# Reshaping a minibinder against a DUF7882 protein, swap by swap

The surface this binder covers is made of a helix face, the edge of a neighbouring β-strand, and a loop leading from that strand into another helix. It belongs to a DUF7882 domain-containing protein from Agromyces tardus. The binder, a 78-residue miniprotein, lays its own strand along the target's and sets its helices against the rest of the site.

Target sequence: MGTLHIGQEATVDLDDDLLEHVFAVVVAKLRRTETMLLTWADPATRYHQFLIPPGTSVRAEADNQRSEPLDRAWLESLMVAASSNTGLSLDMADLNRHTPVIPTARGRSIRKPVRPTAAAA

Starting binder sequence: GKRVFEYDFSDPNSLKSLFRFFLQAYAGLDDAKELVKAYKDIVKDFGFNPDEEKEFEKYFRDFLKKKGFKDFEDYFKQ

Predicted starting complex, target first:
Amino acid sequence: MGTLHIGQEATVDLDDDLLEHVFAVVVAKLRRTETMLLTWADPATRYHQFLIPPGTSVRAEADNQRSEPLDRAWLESLMVAASSNTGLSLDMADLNRHTPVIPTARGRSIRKPVRPTAAAA
Amino acid sequence: GKRVFEYDFSDPNSLKSLFRFFLQAYAGLDDAKELVKAYKDIVKDFGFNPDEEKEFEKYFRDFLKKKGFKDFEDYFKQ
Repeated sequence: MGTLHIGQEATVDLDDDLLEHVFAVVVAKLRRTETMLLTWADPATRYHQFLIPPGTSVRAEADNQRSEPLDRAWLESLMVAASSNTGLSLDMADLNRHTPVIPTARGRSIRKPVRPTAAAA
Repeated sequence: GKRVFEYDFSDPNSLKSLFRFFLQAYAGLDDAKELVKAYKDIVKDFGFNPDEEKEFEKYFRDFLKKKGFKDFEDYFKQ
């Protein structure tokens, strides 16, 4: 749905929700002058590993209005991954989304299915 | 249309884009106290310097006013 551009070299198609969370995490790392590893697989069975150095420009193009705030727990989980030696895997982030839960009847929630769209256009 | 957000250390205009990103990211909260807490967390987590923080605060205060909040100054002092 949306598109993440990292420098002039990497472009990844992501749904808006994943896109905006990843954008926040990447920018946080860049403002701390930290390097991070970003990984994803495309449908053509290519596995991409992109090491993002400080000073890299980032652009996010989101298609839809946002109705829910960013999920703090999900952001924290993504920050942990981004700080790890194995890097932030967009495929794992997509599979392990944290859906906000309203704590009323013991945290009843339905994990929101997110279409796996990490493939490049 | 599309919502476009950018970040580039060398372009001062990307800071405004980053502010807009955060305002939109939390636009769904209806509680001024929670919004100001989110603002403070953003400033801390993204390492804004004092000039950047002052500029973001101006945008954030305007955003709170546009949402209809009127008495939110005490939340900034906490």

Every structure here is computed, and every binding outcome is inferred from those structures without any measurement. Each variant is made from the best design so far and compared with it.

## 1. Tyr7Trp

Tyr7Trp is predicted to boost binding. From the binder's strand, tyrosine rests against the target's Val27, Leu30 and Arg31 and hydrogen-bonds to that arginine. Tryptophan gives up this bond but keeps the same neighbours, along with the backbone pairing to target Val58. Its broader ring probably covers this largely nonpolar patch better. The swap is carried forward.

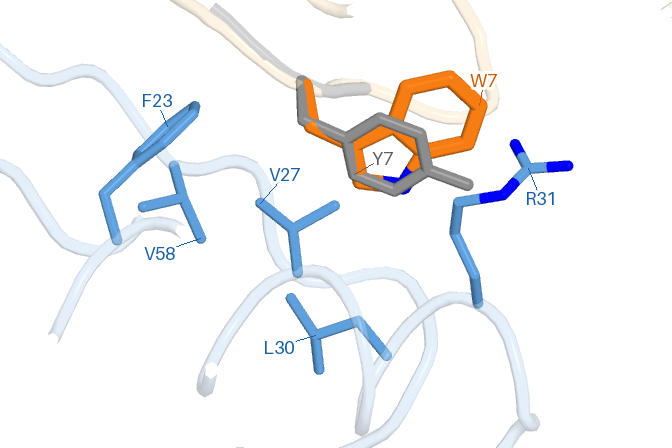
Tyr7Trp, with the old side chain in gray, the new one in orange, and target Phe23, Val27, Leu30, Arg31 and Val58 in blue. Each close-up shows one of several predicted models, with close polar atoms joined by dashes; a bond that most other predictions lack is treated as absent in the text.

## 2. Arg3Asp/Asp8Gln

The Arg3Asp/Asp8Gln variant is expected to be a much weaker binder. Arg3, on the binder's strand, forms a salt bridge with target Glu20 and a hydrogen bond to the backbone of target Asn64, while the binder's loop residue Asp8 leans on target Ser57. The variant cannot be placed reliably, so its contacts are unknown. An aspartate facing Glu20 could turn attraction into repulsion, although the effects of the two swaps cannot be separated.

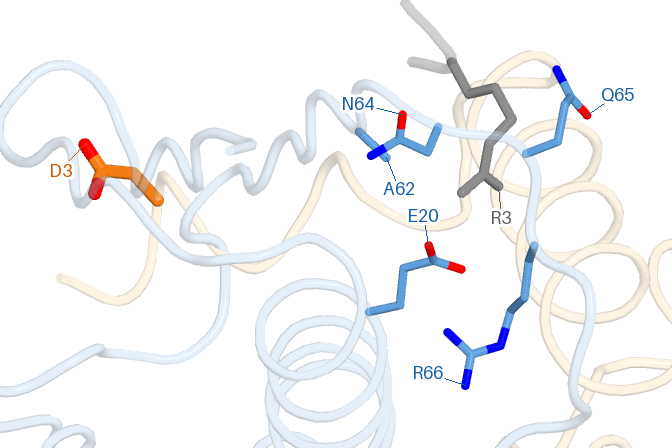
Arg3Asp, overlaid on the earlier design's pose, with target Glu20, Ala62, Asn64, Gln65 and Arg66.

## 3. Gly1Ser/Gly28Pro

Together, Gly1Ser/Gly28Pro are predicted to boost binding. The binder's first residue only grazes target Asp63, before and after. In the loop following the binder's first helix, Gly28 hardly reaches target Ser67, whereas proline lies along the target's Arg66, Ser67, Glu68 and Pro69. Proline adds a nonpolar ring and restricts the backbone, which makes it the likelier contributor, though neither swap is tested alone. Both are kept.

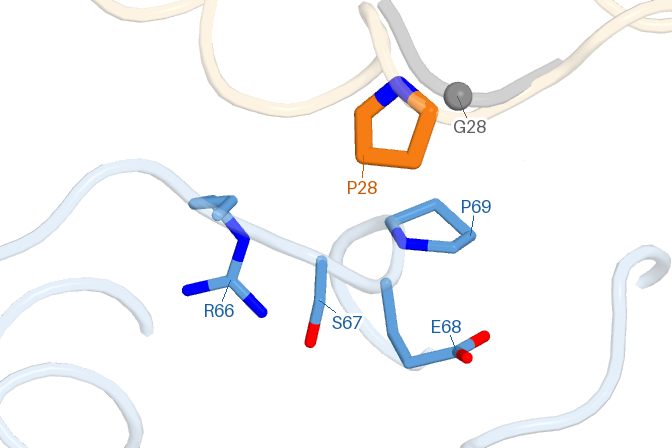
Gly28Pro beside target Arg66, Ser67, Glu68 and Pro69.

## 4. Phe9Ala

Phe9Ala leaves predicted binding about the same. Phenylalanine, in the loop just past the binder's strand, touches target Leu30, while alanine makes no lasting contact. That a whole ring can go at so little cost suggests this contact is peripheral. With nothing gained, Phe9 stays.

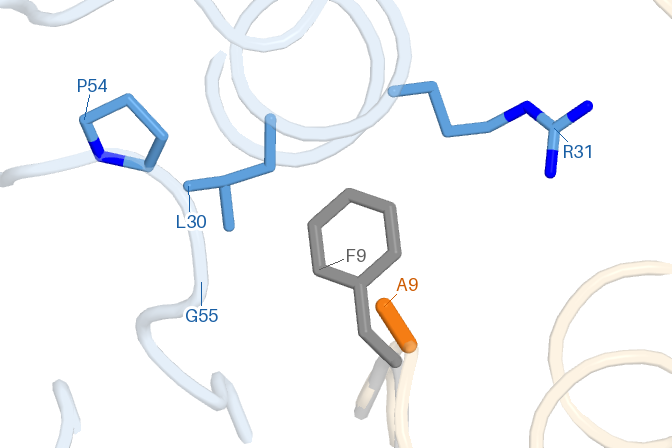
Phe9Ala with target Leu30, Arg31, Pro54 and Gly55.

## 5. Gly47Ala

With Gly47Ala, the design is expected to be a stronger binder. Glycine, in the loop after the binder's second helix, only brushes target Arg31. With alanine, the backbone at this position hydrogen-bonds to that arginine, although binder Lys2 loses its contact with target Glu61. Alanine is less flexible than glycine and may hold the loop in a shape suited to the bond. Ala47 joins the best design so far.

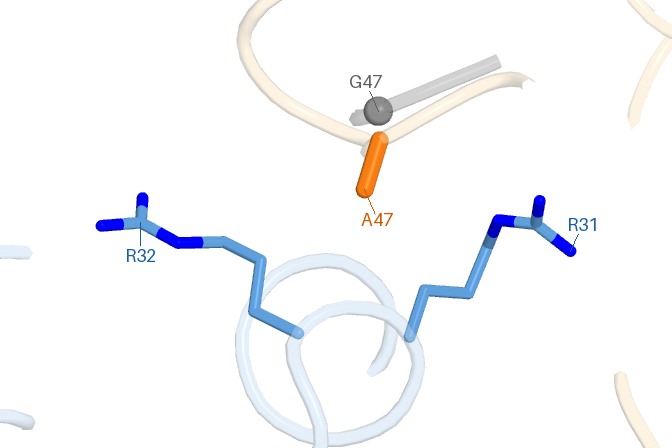
Gly47Ala near target Arg31 and Arg32.

## 6. Phe48Ser

Phe48Ser is predicted to diminish binding sharply. In the same binder loop, the phenylalanine ring lies against target Arg31, which serine scarcely reaches. Binder Leu18 picks up a contact with that arginine, but the hydrogen bond from binder Ala47 disappears, and binder Trp7 and Phe9 part from target Leu30 and Pro54, respectively. The ring may brace the arginine and so help organize the surrounding interface.

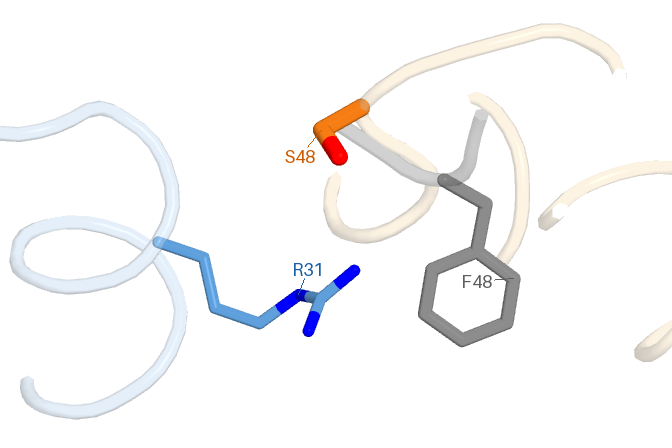
Phe48Ser beside target Arg31.

## 7. Phe48Val

Phe48Val is also expected to give a much weaker binder. Valine makes only glancing contact with target Arg31, and binder Trp7 again loses target Leu30. Nonpolar character alone therefore seems insufficient here. A short, branched side chain lacks the reach and flat face that a ring offers an arginine. Phe48 is retained.

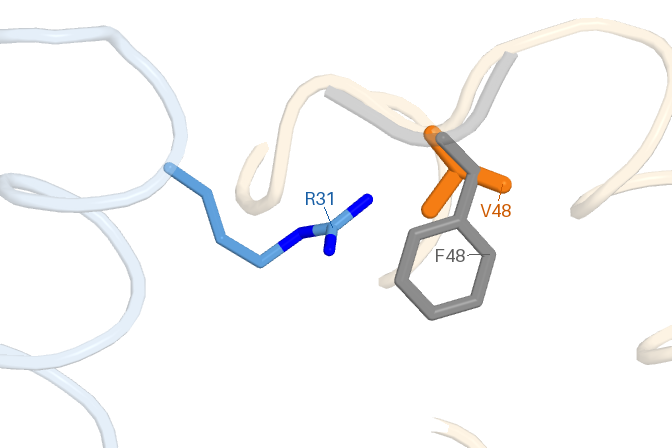
Phe48Val beside target Arg31.

## 8. Glu6Lys

Glu6Lys makes little difference to predicted binding. Either side chain extends from the binder's strand to lie against target Arg59. Reversing a charge beside an arginine might seem costly, but the glutamate forms no salt bridge in the model. The contact probably relies on the carbon chain that both residues provide. Glu6 stays.

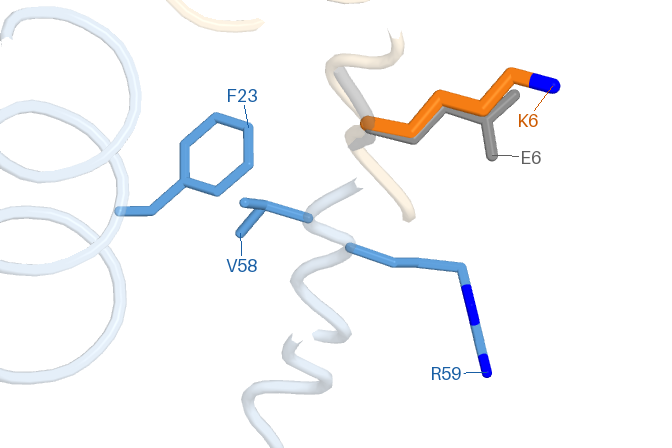
Glu6Lys with target Phe23, Val58 and Arg59.

## 9. Trp7Phe

Trp7Phe is predicted to diminish binding. The smaller ring still meets target Val27 and Arg31, and the backbone still pairs with target Val58, but the contact with target Leu30 is gone. Nearby contacts shuffle: binder Ala47 loses its hydrogen bond to Arg31, while the backbone of binder Lys44 gains one to target Arg32. Tryptophan has now outperformed both tyrosine and phenylalanine, which points to the value of its larger surface.

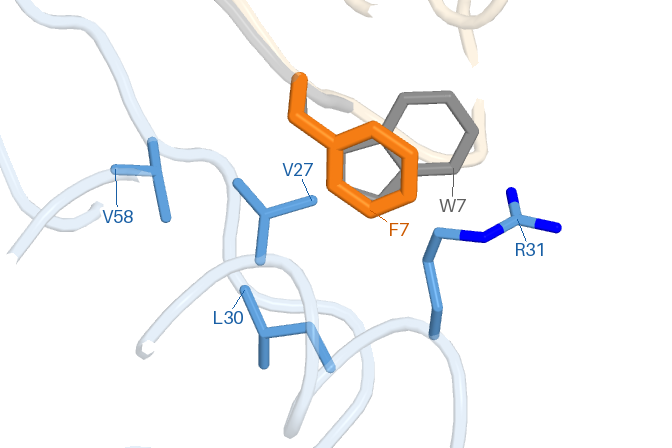
Trp7Phe with target Val27, Leu30, Arg31 and Val58.

## 10. Glu52Trp

The Glu52Trp variant is expected to be a far weaker binder. Glu52, on the binder's third helix, forms a salt bridge with target Arg31. Tryptophan is bulky and neutral, so it cannot supply that charge pairing and may crowd the site. This remains an inference, since no dependable arrangement of the complex emerges.

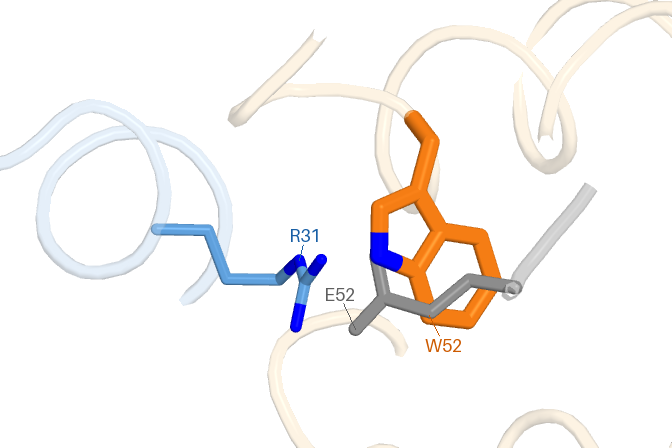
Glu52Trp, overlaid on the earlier design's pose, with target Arg31.

## 11. Phe9His

Predicted binding holds roughly steady with Phe9His. In the binder's loop, phenylalanine touches target Leu30 and Pro54, whereas histidine settles against target Gly55. As with alanine, the local contacts change with little consequence, suggesting a tolerant position. The swap is not adopted.

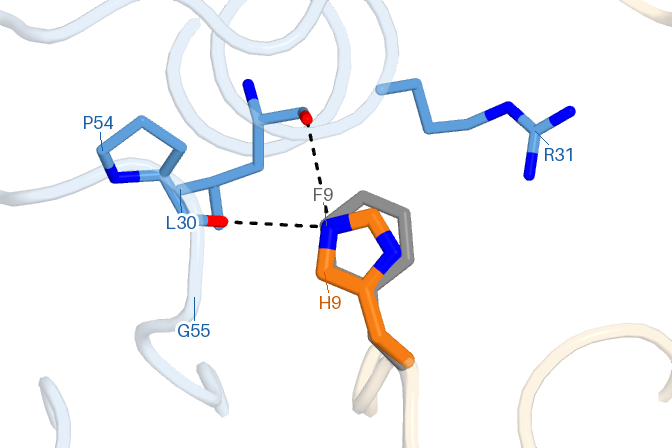
Phe9His with target Leu30, Arg31, Pro54 and Gly55.

## 12. Asp8Thr

Asp8Thr is expected to bind about as well as the best design so far. At the start of the loop after the binder's strand, both residues rest on target Ser57. Binder Phe9 gains a contact with target Arg31, without evident benefit. The negative charge at position 8 appears dispensable, but Asp8 remains in the design.

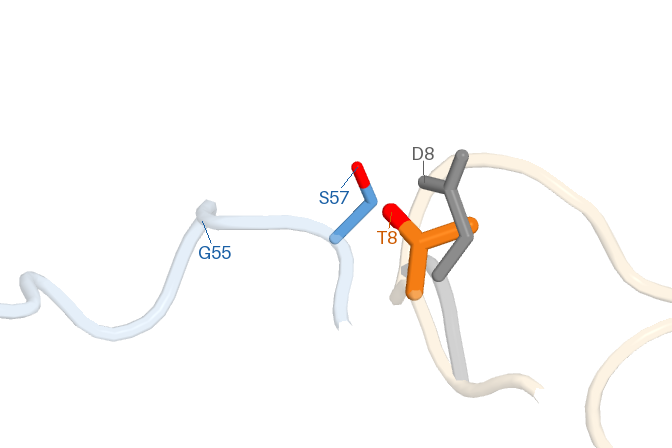
Asp8Thr near target Gly55 and Ser57.

## 13. Trp7Val/Leu18Glu

Trp7Val/Leu18Glu is predicted to diminish binding greatly. Trp7 on the binder's strand and Leu18 on its first helix both cover target Val27, with Trp7 also reaching target Leu30 and Arg31. The variant's position on the target is uncertain. Valine removes much of the covering surface and glutamate brings a charge to a nonpolar patch, so either or both could be responsible.

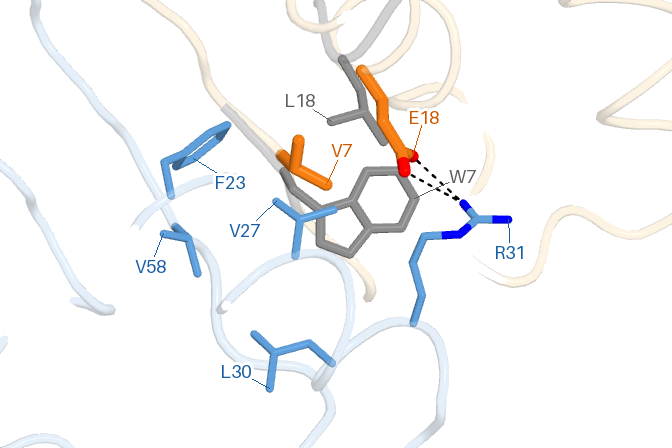
Trp7Val/Leu18Glu with target Phe23, Val27, Leu30, Arg31 and Val58.

## 14. Phe9Met/Phe46Leu

Phe9Met/Phe46Leu leaves predicted binding essentially unchanged. Methionine in the binder's loop loses target Leu30 and only skims target Pro54 and Gly55. On the binder's second helix, Phe46 covers target Ala24, Val27 and Ala28. Leucine trades Ala24 for target Arg31 and preserves the backbone hydrogen bond to that arginine. Binder Phe22 now reaches Ala24 and binder Leu18 reaches target Phe23, so neighbours may be compensating for the smaller side chain. Neither swap is kept.

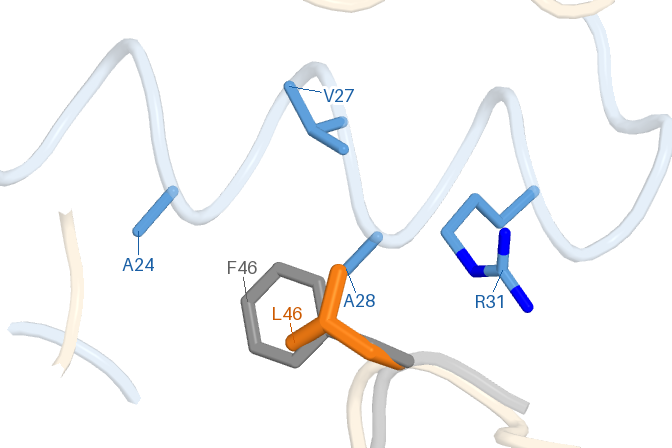
Phe46Leu with target Ala24, Val27, Ala28 and Arg31.

## 15. Pro28Phe

Pro28Phe is expected to make a weaker binder. From the binder's loop, phenylalanine still meets target Arg66, Ser67 and Glu68 but misses target Pro69. Binder Tyr26 also loses target Leu70, and binder Trp7 loses target Leu30. Added bulk seems a poor substitute for proline's compact shape and constrained backbone.

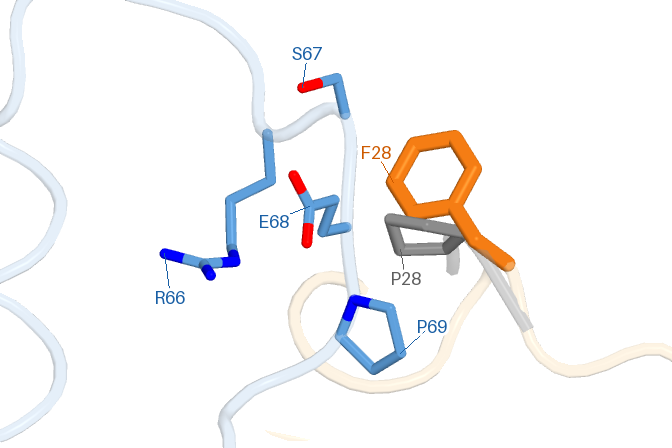
Pro28Phe beside target Arg66, Ser67, Glu68 and Pro69.

## 16. Leu29Ile

Leu29Ile has no appreciable effect on predicted binding. This binder loop position sits against target Pro69 in both designs. The two side chains are equal in size and similarly nonpolar, and the contact appears indifferent to where they branch. Leu29 stays.

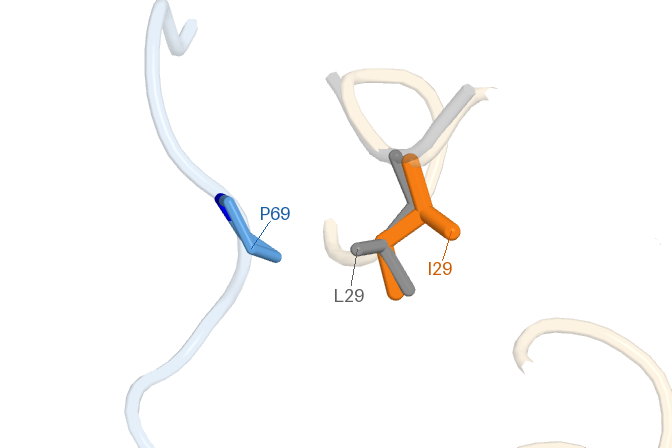
Leu29Ile beside target Pro69.

## 17. Glu52Asp

Glu52Asp is predicted to diminish binding steeply. The salt bridge from the binder's third helix to target Arg31 survives, so the local contact does not explain the drop. Elsewhere, binder Arg3, Pro28 and Phe46 lose their packing against target Ala62, Arg66 and Val27, respectively, while binder Asp8 gains a hydrogen bond to target Ser57. One possibility is that the shorter aspartate reaches the arginine only by shifting the rest of the interface.

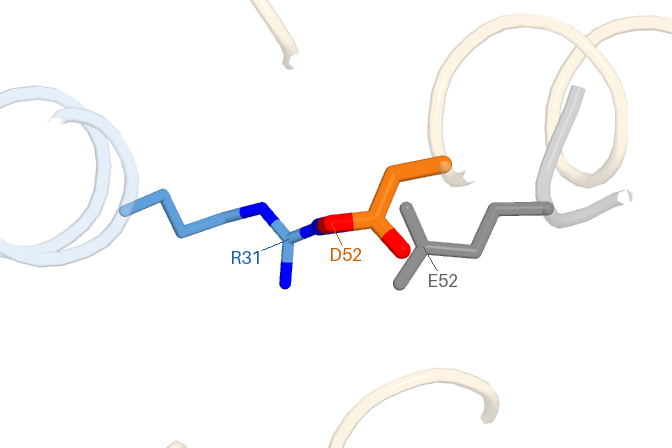
Glu52Asp beside target Arg31.

## 18. Pro28Ile

With Pro28Ile, the design is expected to be a weaker binder. Isoleucine keeps target Ser67, Glu68 and Pro69 but lets go of target Arg66. Farther away, binder Phe46 gains packing against target Arg31, while binder Ala47 loses its hydrogen bond to it. Both larger nonpolar replacements fall short, consistent with proline helping to shape this binder loop.

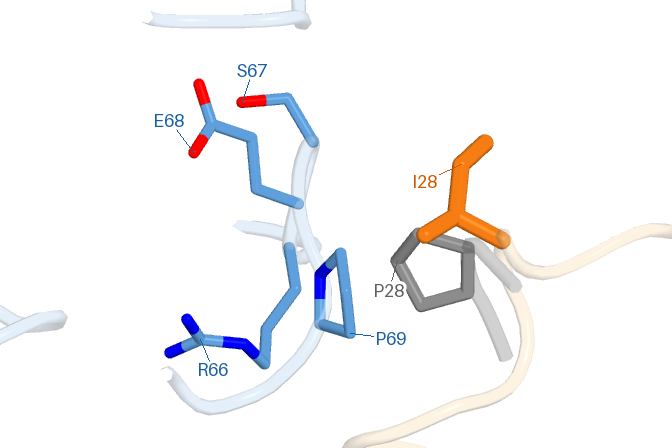
Pro28Ile beside target Arg66, Ser67, Glu68 and Pro69.

## 19. Asp45Glu/Phe48Tyr

Asp45Glu/Phe48Tyr is predicted to diminish binding severely. Asp45, on the binder's second helix, forms a salt bridge with target Arg72, and binder Phe48 lies against target Arg31. The variant yields no trustworthy placement from which to read new contacts. A longer acid could misalign the bridge, or tyrosine's hydroxyl could fit poorly near Arg31, but neither swap can be singled out.

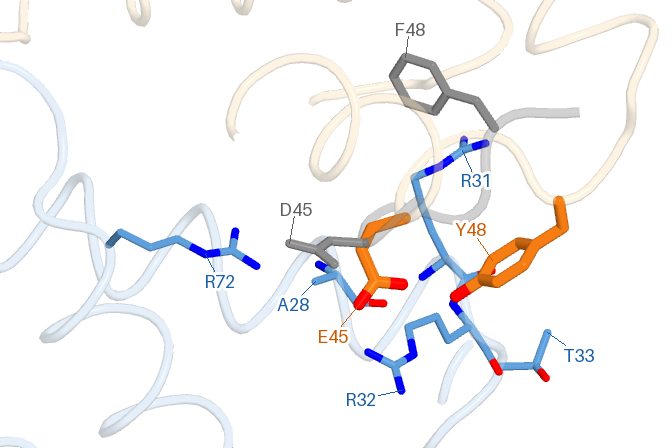
Asp45Glu/Phe48Tyr, overlaid on the earlier design's pose, with target Ala28, Arg31, Arg32, Thr33 and Arg72.

## The final design and what the target favors

The best design overall is variant 5, which carries Gly1Ser/Tyr7Trp/Gly28Pro/Gly47Ala. It is expected to be a much stronger binder than the starting design, and its interface is modelled with confidence.

Final binder sequence: SKRVFEWDFSDPNSLKSLFRFFLQAYAPLDDAKELVKAYKDIVKDFAFNPDEEKEFEKYFRDFLKKKGFKDFEDYFKQ

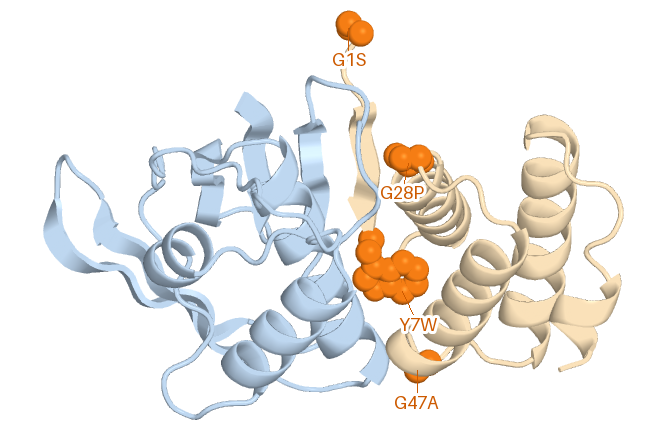
The whole final complex, with the target in pale blue, the binder in pale orange, and the side chains that differ from the start as orange spheres.

The predictions favor a binder that surrounds target Arg31 and covers the nonpolar patch beside it. On the binder, that means tryptophan at position 7 over target Val27 and Leu30, phenylalanine at 48 against the arginine, and glutamate at 52, where length seems to matter as well as charge. In the binder's loops, they favor alanine over glycine at 47, and proline at 28 against the target's Arg66 to Pro69.

These sit within a framework that the final model retains. The binder's strand pairs with target Val58, Ala60 and Ala62, its Phe5, Leu18, Phe21 and Phe46 cover the target helix, and its Arg3 and Asp45 form salt bridges with target Glu20 and Arg72. Binder positions 6, 8, 9 and 29 tolerate the swaps tried without predicted gain, as does 46 when changed to leucine alongside Phe9Met.

The predictions argue against smaller side chains at binder positions 7 and 48, bulky replacements for Pro28, and either a shorter acid or a large neutral ring at 52. Acids at 3 or 18 and the Asp45Glu/Phe48Tyr combination also deserve caution, though that evidence comes only from paired swaps.